Side-chain swaps in a minibinder against a putative E3 ubiquitin-protein ligase

The target is a putative E3 ubiquitin-protein ligase LIN ARM-like domain-containing protein from asterids, and the sequence may represent one domain of it.

Target sequence: MKQDNEEEEAVEDWLAKLSASLVTDGKKSFLDSISQCLSCGYREMTKISLTTMVWFSSSLASVPDSEFQLPAFSVLISKLKENLENSEWIEHKILAATSLLNFSKIPDCMNIMLTMASEIAAPLSDLLEENRTAKELYALISQED

Starting minibinder: SDVEKLKEAFDNFSPDDLEANKDLLEIMYDILEKAVERGYSDENAEEAVESIAEALEHIDERL

Predicted starting complex, target first:
Amino acid sequence: MKQDNEEEEAVEDWLAKLSASLVTDGKKSFLDSISQCLSCGYREMTKISLTTMVWFSSSLASVPDSEFQLPAFSVLISKLKENLENSEWIEHKILAATSLLNFSKIPDCMNIMLTMASEIAAPLSDLLEENRTAKELYALISQED
Amino acid sequence: SDVEKLKEAFDNFSPDDLEANKDLLEIMYDILEKAVERGYSDENAEEAVESIAEALEHIDERL
């Protein structure tokens, strides 16, 4: 249906525009703040932040690469990797893996991930039988290893 | 509950830290609520929206 497609595209476009505005320079950038929450020691805040990262990373495919702040994304990707490595909860690991798979579709973010490819791949090996996203990310990141 | 532990953690925060966390939680709420409004079946997003609403209410009471 034409109207359903236009509504879905409008919502995705809005998410992309919001995500782009959040990565451009502003006070106390969103990227710095959410990176702190990914390692803050408060498990509910980390879960909320990981869930937000799944949707945020999914929406960034529409953002031009020239608008990315690579140092901030390096910290963020490192924090996602740490959650994949170290979280006590498998759901946090899955959320981190999902966010990383979404980021891998963005060339600059994939380049960052390749610098820590073995560190991402190792914890994924424990998830391969239970999670399709983990399997896809493992295949992608090990291929470039 | 995990939300109650988060609320208890906020009781130890300075007003400046509470405001910073409030600002971040509001941004995350906006992102996740839009996802839920699409009717997309994501239980984590639905739970997060509820948890954020509770946390924001608690922070507002402390400020």

All structures and binding effects described here are computed, not measured.

The first mutant carries R38M in helix 2 of the binder, where the arginine only grazes target V11. Computed binding goes down sharply. The methionine lies against target V11 and E12, but the positive charge is gone. Since target E8 and E12 make this patch acidic, that charge may be worth more than the added packing. The starting sequence remains the working design.

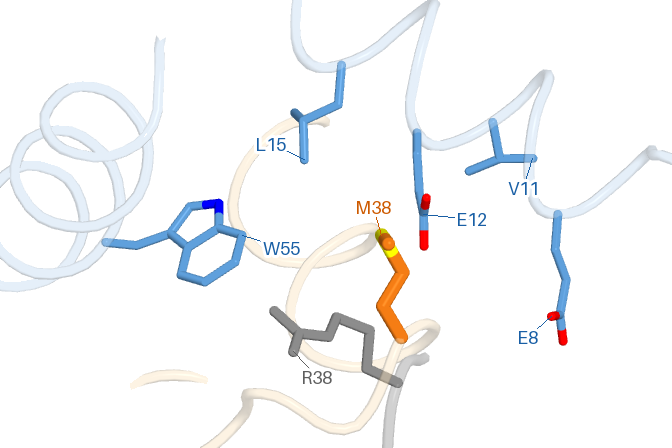
R38M near target E8, V11 and E12, with the old side chain in gray, the new one in orange and target residues in blue. The close-ups each come from a single predicted structure, whose polar contacts are dashed; the text follows the consensus of the predictions, so the two can differ.

The next mutant combines I31V in helix 2 with D42E in the following loop. Binder I31 rests on target T52, while binder D42 lies against target W55 and hydrogen-bonds to it. The pair scores far below the working design, and no reliable binding mode emerges. A shorter hydrophobic side chain or an overextended carboxylate could be responsible, but the two effects cannot be separated.

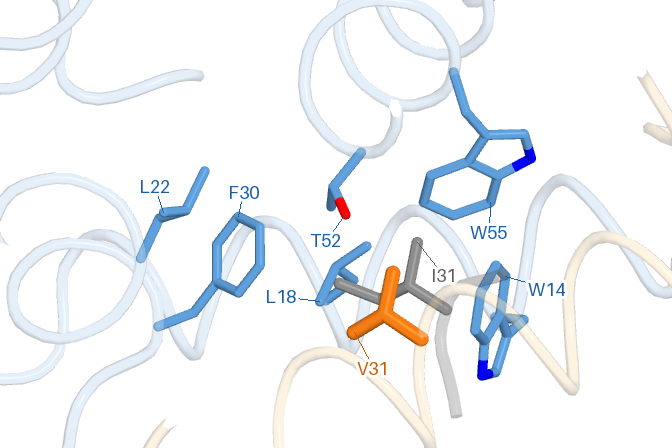
I31V among target W14, L18, L22, F30, T52 and W55.

M28S replaces a helix 2 methionine that reaches target I34, I48, S49 and T52. The predicted effect is strongly negative. Serine contacts only T52, forming a hydrogen bond, and binder I31 shifts from target T52 to L15. A small polar group probably cannot make up for a long nonpolar chain filling this largely hydrophobic site.

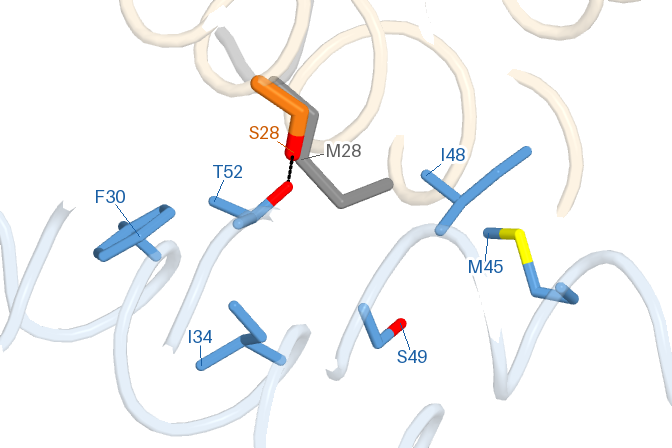
M28S beside target I34, I48, S49 and T52.

F13W and D42P alter both binder loops, where F13 brushes target Y42 and D42 holds the hydrogen bond to target W55. This mutant is a much poorer predicted binder, and its position on the target is uncertain. Proline lacks the carboxylate and constrains the backbone, while tryptophan adds bulk, so either swap could account for the loss.

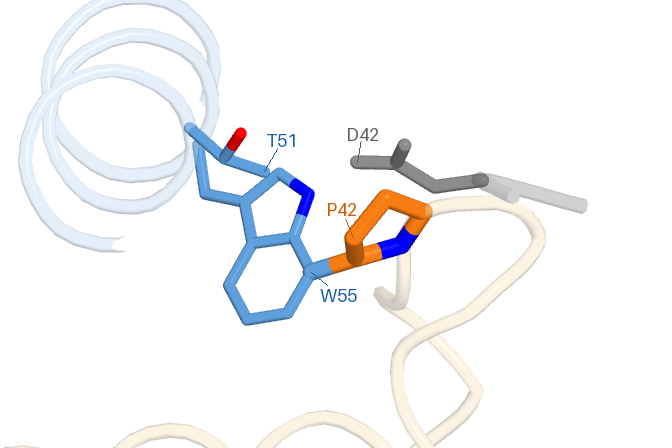
D42P next to target T51 and W55.

In helix 1, F10L exchanges a phenylalanine that leans on target M45. The mutant underperforms in silico by a wide margin. Leucine still meets M45, but binder L25 loses its own contact there, and binder A20 picks up target K28. The phenyl ring may support the packing between the binder's helices that keeps L25 in place.

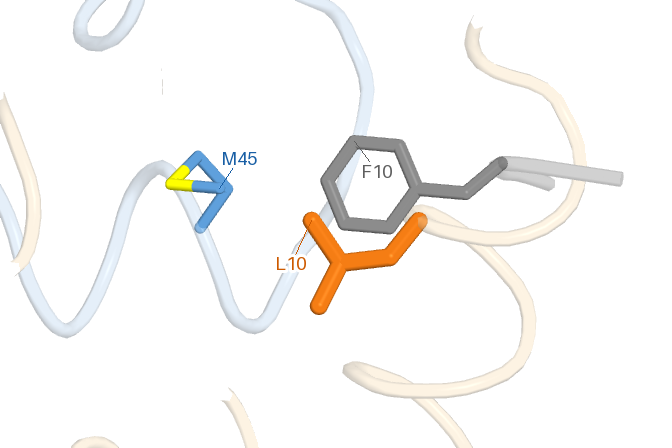
F10L and target M45.

F13Y is then paired with L25M. Binder F13 lies at the edge of target Y42, and L25, in helix 2, sits against target M45. Computed binding goes down steeply. The complex is too uncertain to assign contacts, so neither the added hydroxyl nor the more flexible methionine can be singled out.

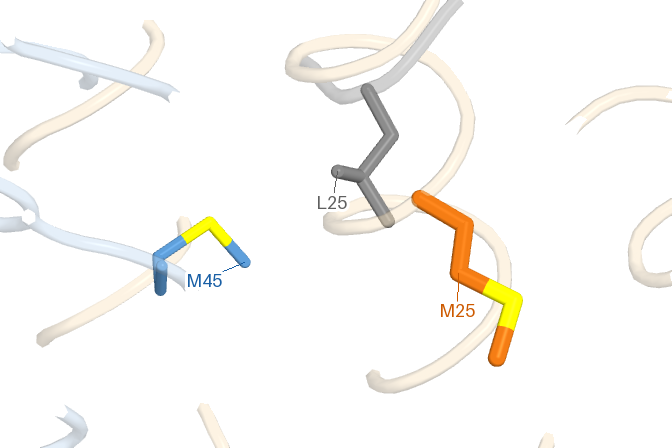
L25M near target M45, with the mutant superimposed on the pose of the earlier design.

L6F and F10Y change helix 1 residues that both contact target M45. The result scores well below the working design and yields no dependable pose. Both side chains grow, which may crowd the space around M45, although their separate effects are unknown.

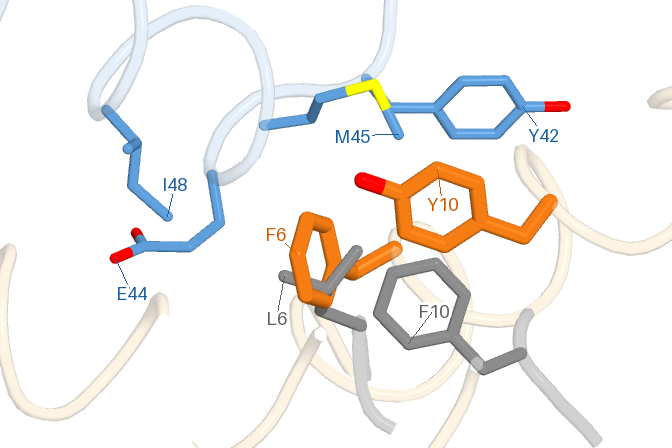
L6F and F10Y near target Y42, E44, M45 and I48.

A48S falls in helix 3, where the binder's alanine makes only marginal contact with target I48. Here the predicted effect is positive. Serine settles against I48 and binder S51 lies closer to target E44, while contacts between binder D2 and target E44 and between binder L24 and target I34 lapse. No new hydrogen bond to the target appears, so the gain may reflect a snugger seating of helix 3. This mutant becomes the working design.

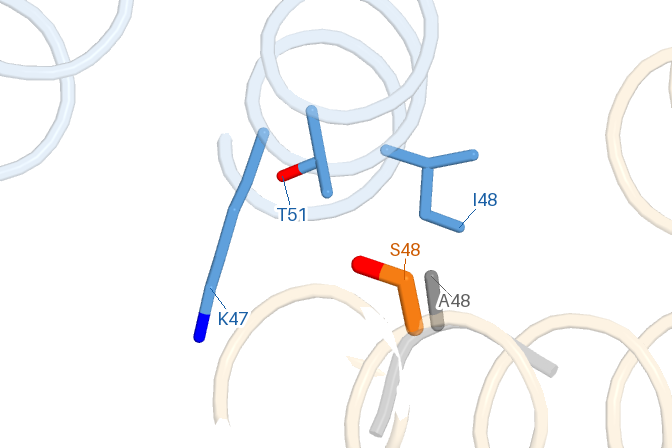
A48S facing target K47, I48 and T51.

On that background, L6M replaces a helix 1 leucine touching target Y42 and M45. Computed binding is essentially unchanged. Methionine keeps M45 and trades Y42 for target E44 and I48, while binder F10 regains contact with M45. The exchange seems to be roughly even, and the working design keeps its leucine.

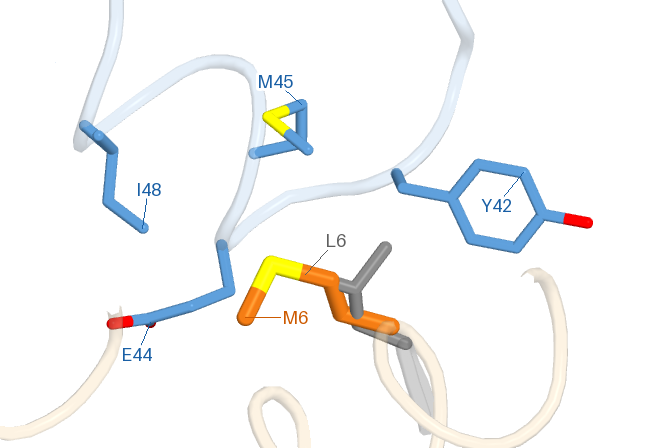
L6M among target Y42, E44, M45 and I48.

L24I and A35V lie toward opposite ends of helix 2, with binder L24 against target F30 and S33 and binder A35 against target W55. The mutant outperforms the working design in silico. Isoleucine adds target C37 to its contacts, and valine stays on W55. Binder D42 recovers its hydrogen bond to W55, and binder N44 and D2 meet target T51 and E44, respectively. The branched side chains plausibly fit these surfaces more closely, though neither swap can take the credit alone. Both join A48S in the working design.

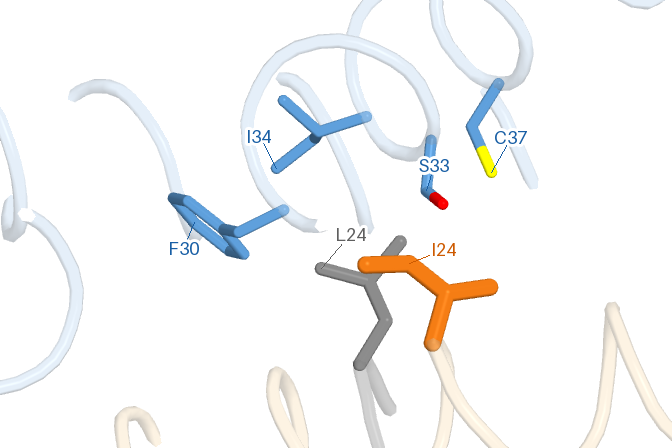
L24I against target F30, S33, I34 and C37.

L32Q places an amide in helix 2, where the leucine contacts target T51. This is a poorer predicted binder. Glutamine retains T51 and hydrogen-bonds to target T52, but binder I27 loses target L22 and binder S48 loses target I48. The new bond probably does not repay the cost of burying a polar group and loosening nearby packing.

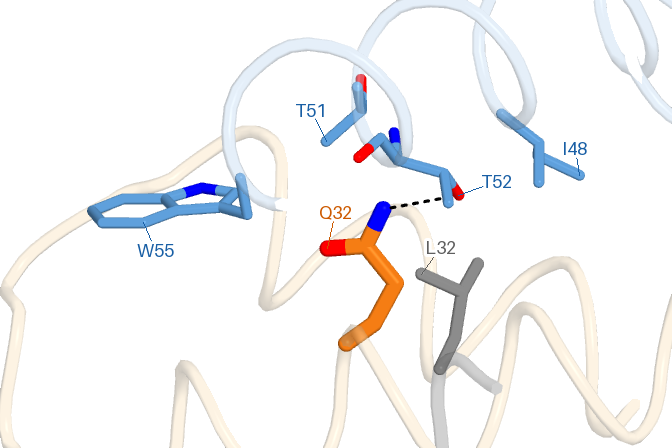
L32Q near target I48, T51, T52 and W55.

V3A trims a helix 1 valine that only skims target E44. Computed binding goes down. Alanine makes no persistent target contact, binder D2 loses its salt bridge to target R43, and binder L6 leaves target Y42. Binder K5 and F10 instead touch target E44 and M45, respectively, which suggests that the valine helps position helix 1.

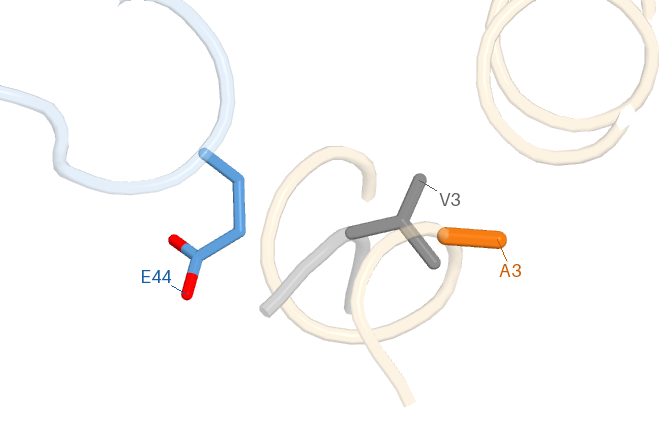
V3A and target E44.

F13L and L25F together exchange ring and chain between the loop residue that grazes target Y42 and the helix 2 residue on target M45. The mutant scores below the working design. F25 keeps M45, but L13 has no lasting contact with the target, and binder D2 and L6 lose packing with target R43 and Y42. Helix 1 may have shifted, but the cause cannot be assigned to either swap.

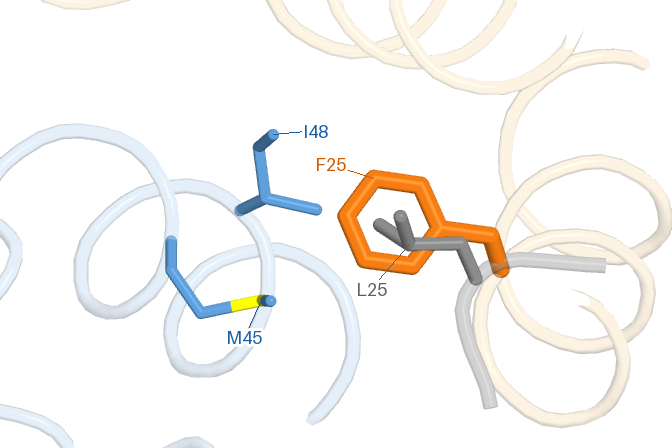
L25F beside target M45 and I48.

Y40F and E47K affect a loop tyrosine lying on target V11 and W55 and a helix 3 glutamate that forms a salt bridge with target K47. The predicted effect is about neutral. F40 keeps W55 and meets target E7 in place of V11, while the new lysine makes little contact with target K47. Neither the hydroxyl nor the salt bridge seems essential, although opposing effects could cancel. The swaps are not carried forward.

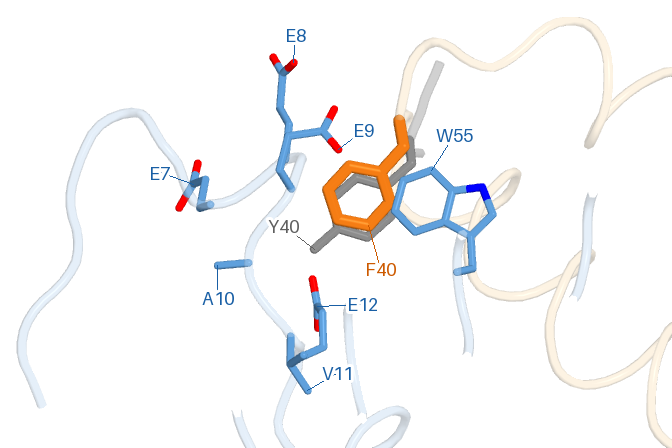
Y40F near target E7, V11 and W55.

I27L and L32I interchange isomers in helix 2, where binder I27 touches target L22 and F30 and binder L32 touches target T51. The pair underperforms in silico. L27 retains only F30, while I32 contacts both T51 and T52. Binder D42 loses its hydrogen bond to target W55, and binder N44 and S48 part from target T51 and I48. Side-chain shape appears to matter, since size is conserved, but either swap may be the cause.

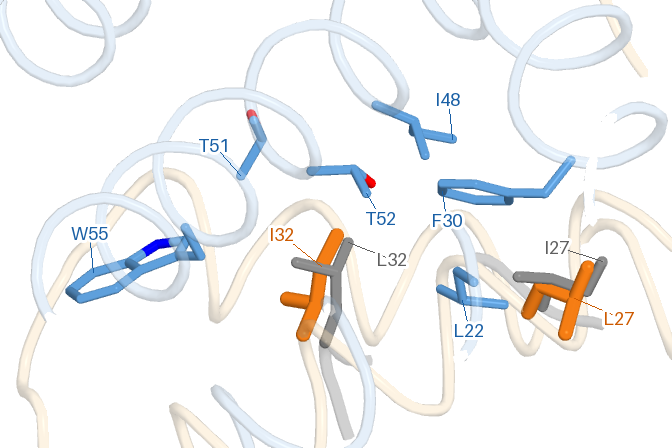
L32I and I27L near target L22, F30, T51 and T52.

L32V, made alone, shortens the same leucine on target T51. Computed binding goes down markedly. Valine contacts target T52 instead, and again binder D42 loses its bond to target W55 and binder N44 leaves T51. Taken with the glutamine and isoleucine mutants, this suggests that position 32 needs both the reach and the nonpolar shape of leucine.

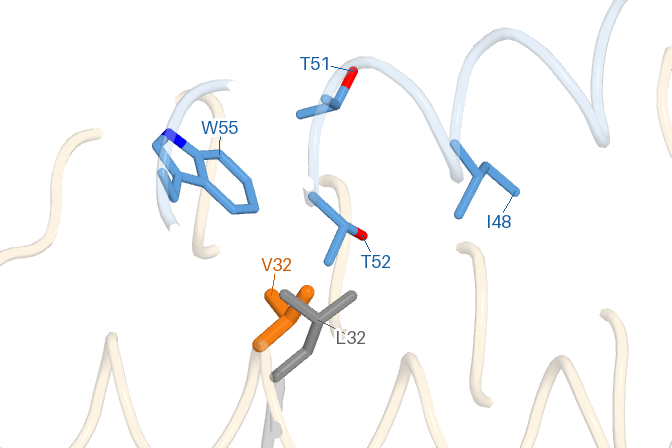
L32V near target I48, T51, T52 and W55.

The best design overall carries L24I, A35V and A48S. It is a far better predicted binder than the starting sequence, and its interface is modelled with confidence.

Final minibinder: SDVEKLKEAFDNFSPDDLEANKDILEIMYDILEKVVERGYSDENAEESVESIAEALEHIDERL

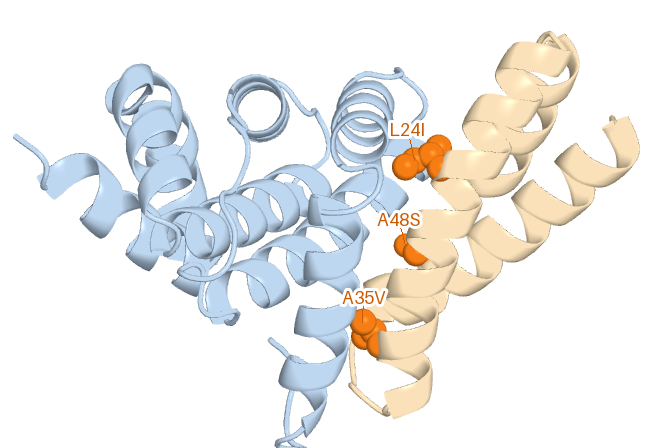
The final complex, with the target in pale blue, the binder in pale orange and the side chains that differ from the start as orange spheres.

For this target, the predictions favor a closely fitted hydrophobic face on binder helix 2. Position 28 suits a long nonpolar chain reaching target I34, I48, S49 and T52, and position 32 suits leucine against target T51. Isoleucines at 27 and 31 cover target L22 and its surroundings, while I24 and V35, favored as a pair, meet target F30 and W55. Around target M45, the predictions support leucine or methionine at binder position 6, backed by V3, F10 and L25.

Polar residues are favored at the margins: binder R38, which in the final model forms a salt bridge with target E8, binder D42, which hydrogen-bonds to target W55 but was only varied alongside other swaps, and a small serine at 48 against target I48. Positions 40 and 47 appear more tolerant, at least when changed together. The predictions argue against polar or shortened side chains at 28 and 32, smaller ones at 3 and 10, combined added bulk at 6 and 10, and loss of the arginine at 38. At 28 and 32, a new hydrogen bond to target T52 does not make up for the hydrophobic side chain it replaces.